User: An arginine sits amid the hydrophobic side chains of a helix in this BolA family transcriptional regulator from Pseudomonadota. How does my antibody Fv meet it?

Target: MNIAQFLKDKFPDAEISADGADCSTRLLIVSSHFEGLPTLARHRLVMSSLKEQFQSGEVHALSLETKTPSEIS

Starting Fv: VH: EVKLQESGGGLVQPGGSMKLSCVASGFTFSDEVMSWVRQSPEKGLEWVAEIDRKKDGSATHYAESVKGKFIISRDDSKSRLYLQMNSLRAEDTGIYYCVLESLTNPGMEYWGQGTSVTVSS VL: DIQLTQSPAFMAASPGEKVTITCSVSSSSIYDDVHWYQQKSETSPKPWIYGTSLLMSGVPVRFSGSGSGTSYSLTISSMEAEDAATYYCQQYDYVIITFGGGTKLEIK

Folding the sequences together gives this model.
């Protein structure tokens, strides 16, 4: 499975770093889509994008970090 | 196993104050977002406040109805969530639930059994 | 802010009957989802359906959820006595959480 490629459709501007094996995934997503959003709102946005992958069992554990471009410079 | 146990509710007069507590176990408390949600016959379920995880600065957000009179806080060393309630009115009467929203699995959400708050003269 | 209207507020169903509960939202959220909770008397609400259609662990497959935009529903294909409860819909609006008024479902 390629979580990073799937998420690129939802966040075309994003830089996505994905790591993990099997159905456990660590994600770092850097996107301007997160501008003005508190961390929880960003997390919910990513989670709603992945609900089918959680439903299918392709992902069942996620370690998520979300940043804007200015937050990583 | 995730467990959330609220305490501190009871009877209080209008204008009074009360502090609720929630003891958490079964997960790394400092890594998770915590919330308070209340329930009353009049208004049903109503989100009250949330507090972000430690690494996001424990930022807080409040429902407009409680802004300026309630204060959510956390003590990560004791795995405790708090709600300081001030200037209480009858419309604050209800059952107050401690809620964990998982940041690792969508839809994994845990609720305590609630503590009852009655604001009455 | 977003308002969620559940219909009906109360209903009763016989065993085996199909049950449909609706949730209308005043405007669609950026998440385009509704979540459902089941609450039985003297207990806290339980997360029941996440993201409109994803059944939480332990939820019987006779439950389903559907909808998008401003119109959502929870369906029980065949009512059982254990399904008697109050059901709430919920929506996120960024950090704000809004609940519907609830639908009390009883068994006949």
């Amino acid at each position: 499975m390629n979580i990073a490629q799937f998420l690129k459709d939802k966040f075309p501007d994003a830089e996505i770093s994905a790591d993990g094996a099997d159905c456990s995934t660590r994600l770092l997503i850097v996107s301007s889509h997160f501008e003005g959003l508190p961390t929880l709102a960003r997390h919910r946005l990513v989670m709603s994008s992945l609900k089918e992958q959680f439903q299918s069992g392709e992902v069942h554990a996620l370690s998520l970090e979300t940043k804007t471009p200015s937050e990583i410079s | 196993e995730v467990k959330l146990q609220e305490s501190g509710g009871g009877l209080v007069q209008p204008g009074g104050s009360m502090k609720l507590s929630c003891v958490a176990s079964g997960f790394t408390f400092s890594d998770e977002v915590m919330s308070w949600v209340r329930q009353s016959p009049e208004k049903g379920l109503e989100w009250v406040a949330e507090i972000d995880r430690k690494k996001d600065g424990s930022a807080t957000h409040y429902a407009e109805s409680v802004k300026g009179k309630f204060i959510i806080s956390r003590d990560d060393s004791k795995s405790r969530l708090y709600l300081q309630m001030n200037s209480l009115r009858a419309e604050d009467t209800g059952i107050y639930y401690c809620v964990l929203e998982s940041l690792t699995n969508p839809g994994m959400e845990y609720w305590g059994q609630g503590t009852s708050v009655t604001v009455s003269s | 802010d977003i308002q969620l209207t559940q219909s009906p507020a109360f209903m009763a169903a016989s065993p085996g009957e199909k049950v449909t509960i609706t949730c209308s939202v005043s405007s669609s959220s950026i998440y385009d989802d509704v979540h459902w909770y089941q609450q039985k008397s003297e207990t806290s609400p339980k997360p029941w359906i996440y993201g409109t259609s994803l059944l939480m662990s332990g939820v019987p497959v006779r439950f389903s959820g559907s909808g998008s935009g401003t119109s959502y529903s929870l369906t029980i294909s065949s009512m059982e006595a254990e399904d008697a409860a109050t059901y709430y819909c919920q929506q996120y609006d960024y950090v704000i959480i809004t609940f519907g008024g609830g639908t009390k479902l009883e068994i006949k």

Model: That arginine, R44, forms a salt bridge with HC E101 and lies against LC Y31 and LC Y92. Nearby, CDR-H3 reaches M47, F54 and L62, while LC D33 pairs with K51. HC and LC mark the heavy and light chains, each numbered sequentially; untagged residues are the target's. All structures and outcomes here are computational estimates, not measurements.

User: With that as the reference, what does HC E50R with LC Y92L/Y94K/I97P do?

Model: It is predicted to bind far more weakly. HC R50 only grazes L40, LC K94 loses the backbone hydrogen bond to R44, and LC Y31 loses its bond to A41. Added positive charge near R44 may contribute.

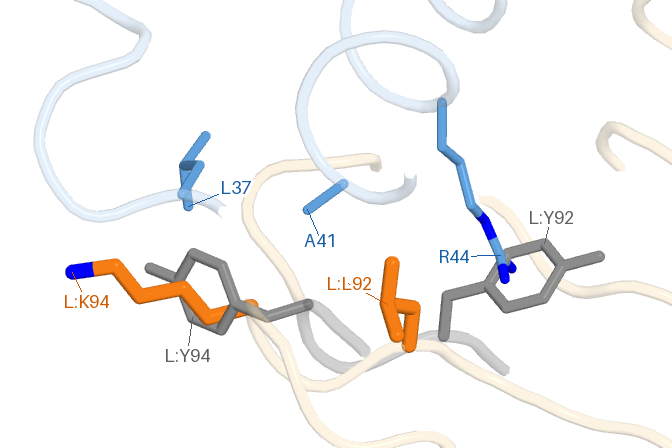
LC Y92L/Y94K near L37, A41 and R44, with old side chains gray, new ones orange and target residues blue. These views use one predicted model apiece and draw its polar contacts as dashes; some don't hold up in repeat predictions, and the text doesn't count them.

User: And HC L103I/N105I with LC Y31I/Y94L?

Model: This is a better predicted binder and becomes the reference. HC 105 moves from F54 to A61, while the aliphatic LC replacements keep the tyrosines' packing. New hydrogen bonds, from LC D33 to S48 and the LC V95 backbone to R44, may outweigh looser contact at HC 103.

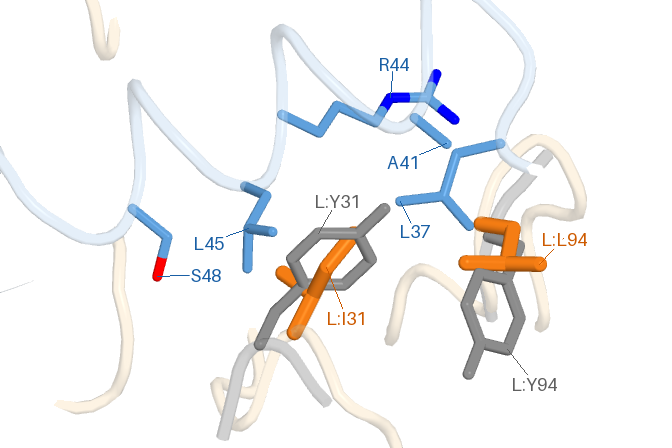
LC Y31I/Y94L beside L37, A41, R44 and L45.

User: What about HC D56E with LC I30S/D33N/Y50F?

Model: It is predicted to diminish binding. LC N33 reduces the K51 salt bridge to a hydrogen bond and releases S48, suggesting that the charge matters.

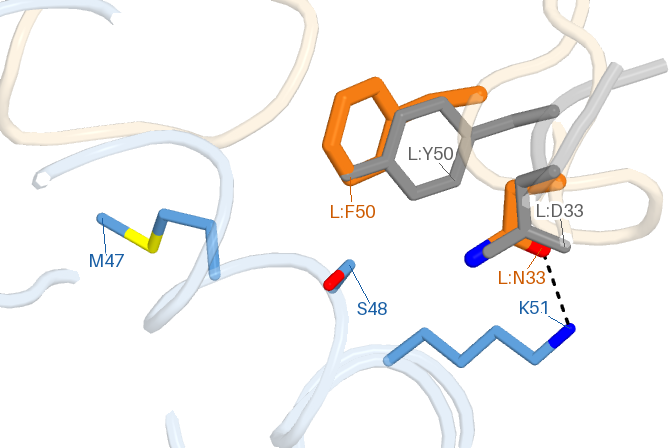
LC D33N/Y50F near M47, S48 and K51.

User: HC E101Q with LC I30D/Y92D?

Model: This is computed to be strongly unfavorable. Neutral HC Q101 gives up the R44 salt bridge and rests on L40. LC D92 supplies another bridge, apparently without compensating.

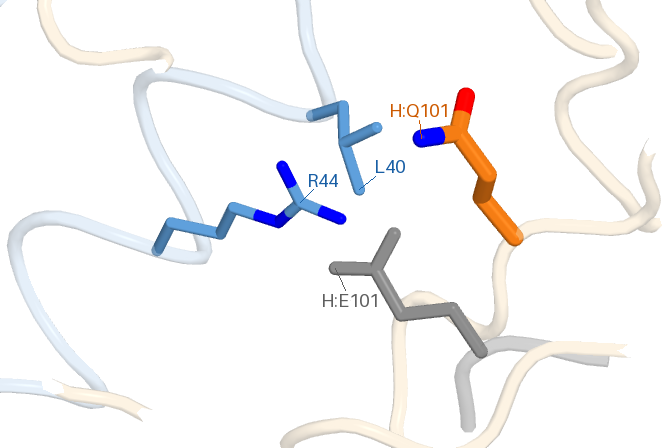
HC E101Q beside L40 and R44.

User: How does HC E50Q/P106M with LC D33Y/Y92E fare?

Model: It is predicted to destabilize the complex greatly. HC M106 leaves M47 and F54, and LC Y33 cannot form the K51 salt bridge. Again, an acid at LC 92 pairs with R44 without rescuing the mutant.

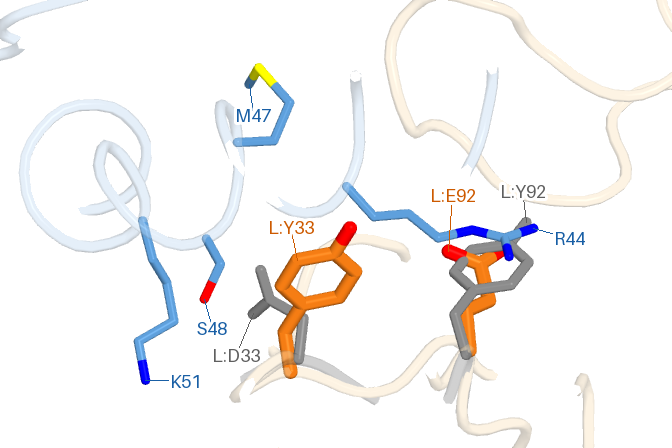
LC D33Y/Y92E near R44, S48 and K51, with the old binder overlaid on the new pose.

User: HC P106F with LC G51E/L54D?

Model: That is a poorer predicted binder. Despite its size, HC F106 loses proline's contacts with M47 and F54, so loop shape may matter more than bulk. Neither new acid forms a salt bridge with K51.

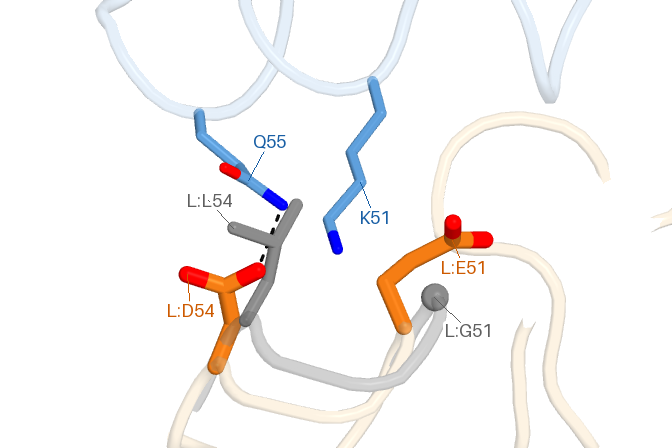
LC G51E/L54D beside K51 and Q55.

User: And HC T104I with LC I31L/Y50A/L54A?

Model: It is predicted to bind more weakly. HC I104 touches F54 but loses the backbone pairing with strand residue L62, and HC I105 and HC P106 lose their packing too.

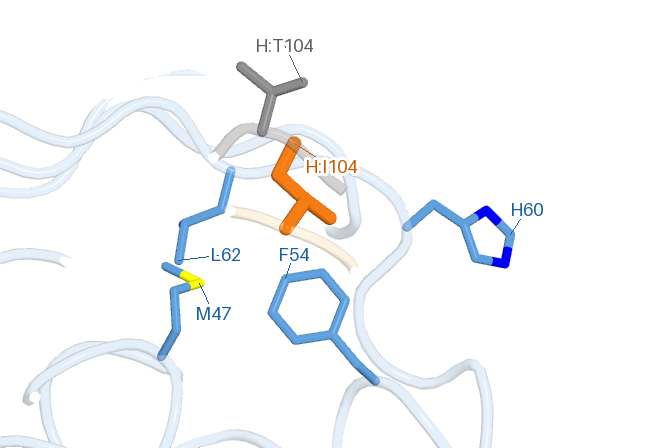
HC T104I near M47, F54 and L62.

User: What of HC T104N with LC L54F/Y92N?

Model: This is computed to be unfavorable. HC N104 keeps the L62 pairing, but LC N92 scarcely reaches R44. An aromatic ring probably supports arginine's flat end better than a small amide does.

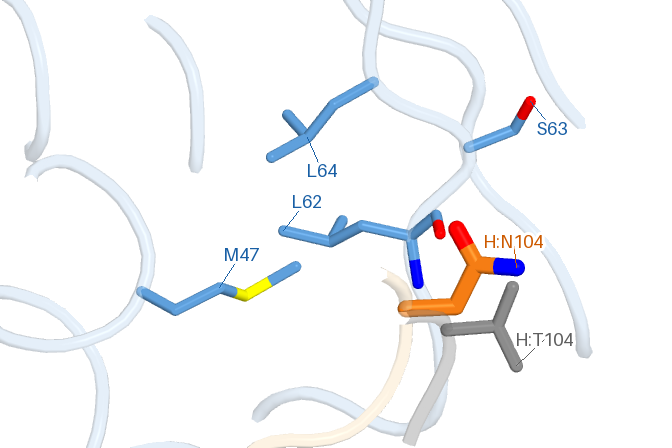
HC T104N beside M47, L62 and L64.

User: HC R53L with LC Y92S/L94I/I97W?

Model: It is predicted to destabilize the complex. Bulky LC W97 reaches L40 and R44, but the pose shifts, and hydrogen bonds to the L62 and L64 backbones disappear.

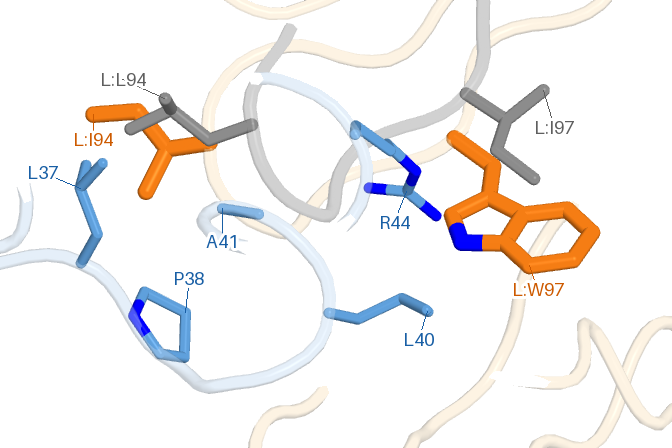
LC L94I/I97W near L37, L40, A41 and R44.

User: How about HC D52Y/R53M/D56G with LC Y50P?

Model: It is a far poorer predicted binder. The edits remove CDR-H2 side chains that met T39 and L64, but the mutant cannot be placed reliably, so its contacts offer no explanation.

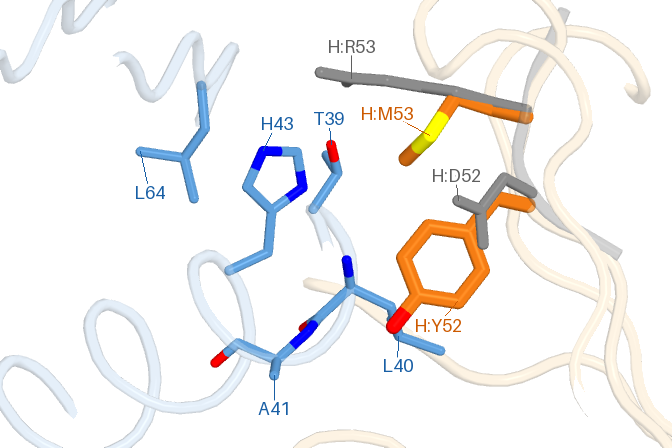
HC D52Y/R53M overlaid on the earlier pose, near T39, L40 and L64.

User: HC T104S with LC I31Y/L94P?

Model: This is predicted to boost binding and becomes the reference. HC S104 keeps the backbone pairing with L62 and adds a side-chain hydrogen bond there, plausibly securing the loop. LC Y31 bonds to the A41 backbone again, while LC P94 sheds packing but retains its backbone bond to R44.

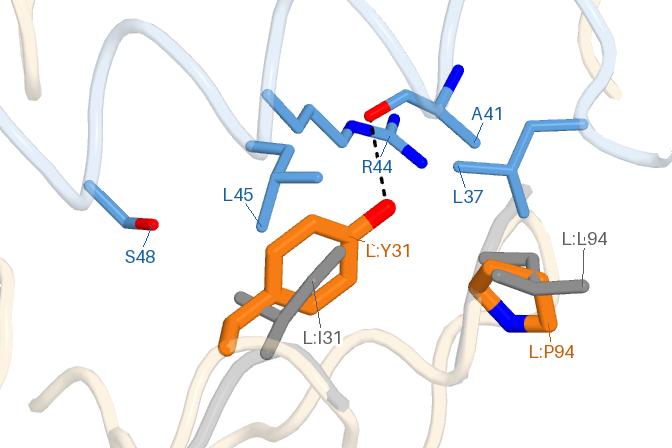
LC I31Y/L94P beside L37, A41, R44 and S48.

User: And HC D56A/P106M with LC I30V/Y92R?

Model: It is predicted to bind much more weakly. LC R92 puts a like charge where tyrosine supported R44. The pose shifts, HC 106 leaves F54, and a salt bridge between HC E50 and R44 breaks.

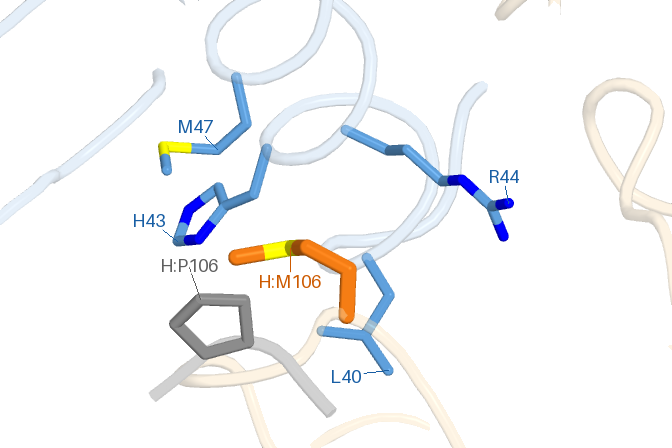
HC P106M near H43, R44 and M47, with the old binder overlaid on the new pose.

User: What does HC G107P/E109D with LC Y31I/M56V do?

Model: It is predicted to stabilize the complex and becomes the reference. Previously idle positions engage: HC P107 lies against R44 and M47, and HC D109 forms a salt bridge with R44. In the shifted pose, HC D52 and HC D56 hydrogen-bond to T39, and LC I31 trades its A41 bond for packing. No single edit can take the credit.

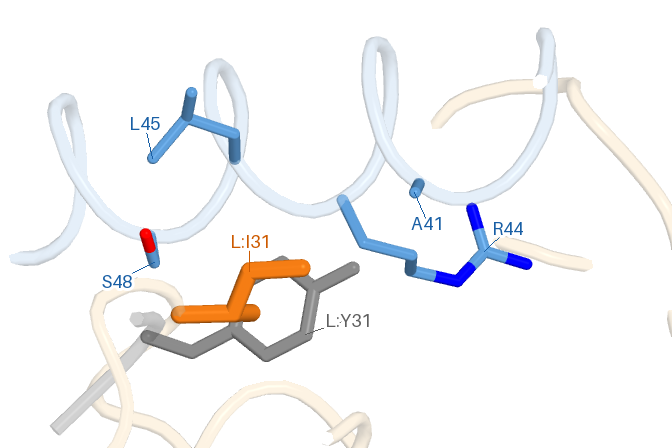
LC Y31I beside A41, R44 and L45.

User: HC I105V with LC S53K/L54K?

Model: This is predicted to diminish binding sharply. HC I105 nestles among M47, F54, L62 and L64 and pairs with the L62 backbone; the shorter valine keeps only M47 and F54. LC K53 loses a hydrogen bond to Q55, and LC K54 merely brushes F54.

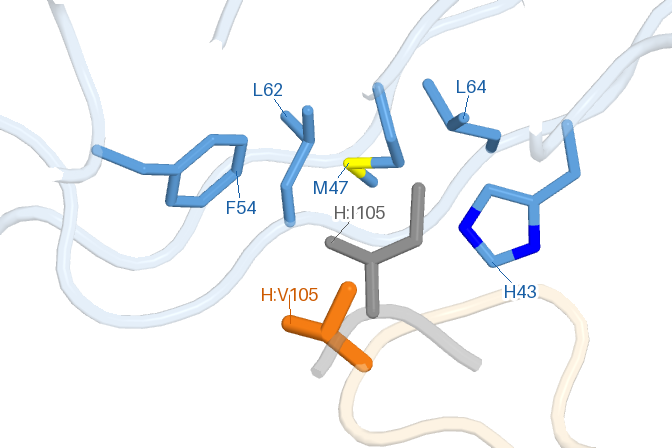
HC I105V among M47, F54, L62 and L64.

User: What about HC E101D/S102K/D109E with LC V95I?

Model: It is computed to be highly unfavorable. HC D101 gains a salt bridge with R44, but HC 102 and HC 109 both release that arginine, and the pose moves, losing the T39 hydrogen bonds.

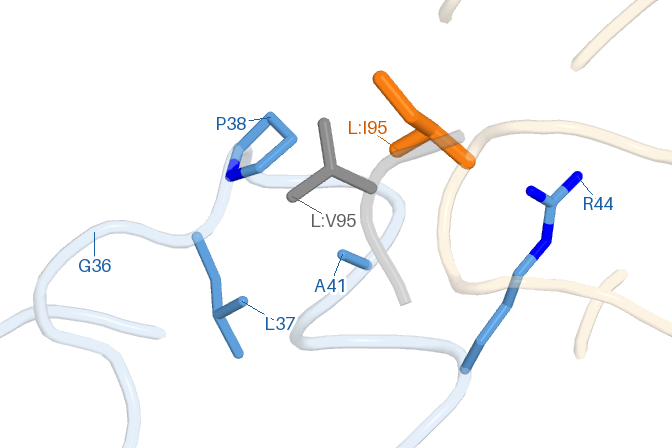
LC V95I near P38 and A41.

User: HC D52L/I103L/I105V with LC I30F?

Model: That is a much poorer predicted binder. HC L52 cannot make aspartate's hydrogen bonds to T39, HC L103 retains only its H43 packing, and HC V105 again loses L62 and L64.

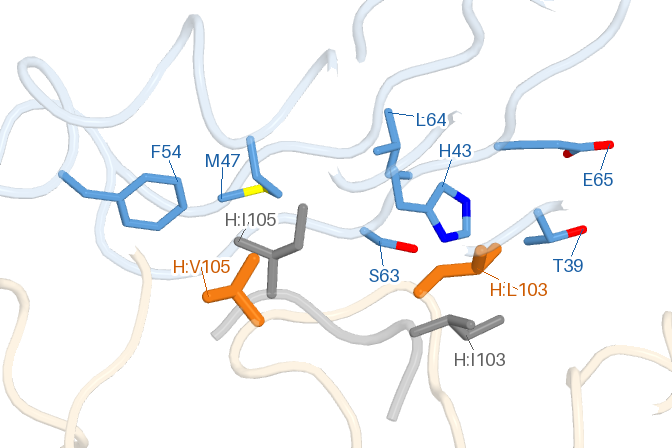
HC I103L/I105V near T39, H43, M47 and F54.

User: And HC E101L/I103L/I105N with LC I31Y?

Model: It is predicted to bind far more weakly. Polar HC N105 abandons the hydrophobic patch, HC L101 and HC L103 both leave L40, and the pose shifts.

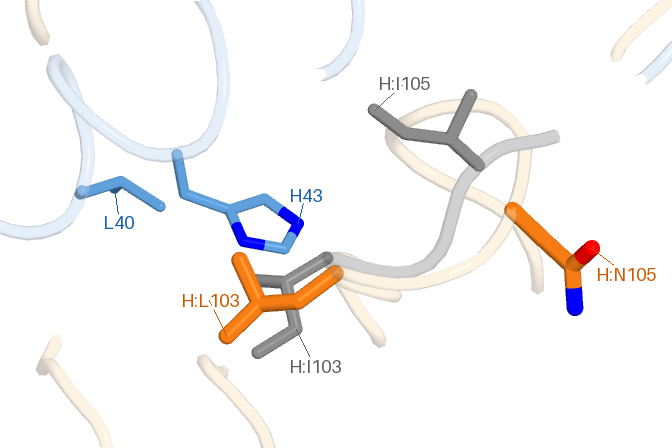
HC I103L/I105N near L40 and H43, with the old binder overlaid on the new pose.

User: Which design comes out best overall?

Model: The one carrying HC L103I/T104S/N105I/G107P/E109D and LC Y31I/M56V/Y94P. It is predicted to bind far more tightly than the start, with a confidently modelled interface.

Its sequence: VH: EVKLQESGGGLVQPGGSMKLSCVASGFTFSDEVMSWVRQSPEKGLEWVAEIDRKKDGSATHYAESVKGKFIISRDDSKSRLYLQMNSLRAEDTGIYYCVLESISIPPMDYWGQGTSVTVSS VL: DIQLTQSPAFMAASPGEKVTITCSVSSSSIIDDVHWYQQKSETSPKPWIYGTSLLVSGVPVRFSGSGSGTSYSLTISSMEAEDAATYYCQQYDPVIITFGGGTKLEIK

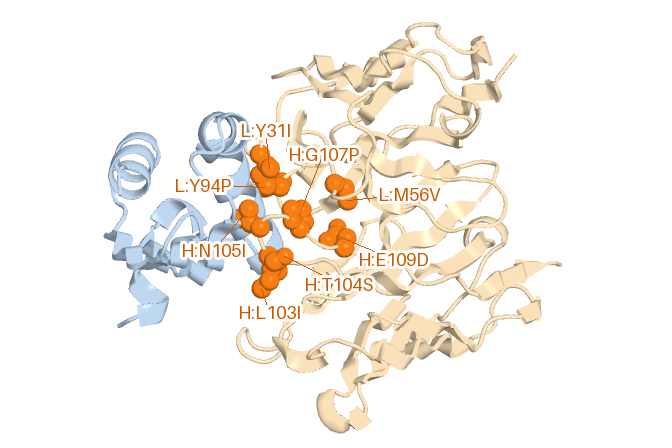
The final complex, with the target pale blue, the binder pale orange and changed side chains as orange spheres.

User: So what does this target want from a binder?

Model: The predictions favor surrounding R44 with an acid at HC 109, proline at HC 107 and tyrosine at LC 92. They favor isoleucine at HC 103 against T39, L40 and H43, and at HC 105 against M47, F54, L62 and L64, with backbone pairing to L62. Aspartates hold the edges: HC 52 and HC 56 at T39, and LC 33 at K51. LC 31 accommodates isoleucine or tyrosine along the helix.

Because the edits come in groups, these preferences are inferences. Still, the predictions argue against replacing LC Y92 or HC P106, neutralizing LC D33, adding positive charge near R44, or making HC 105 smaller or polar.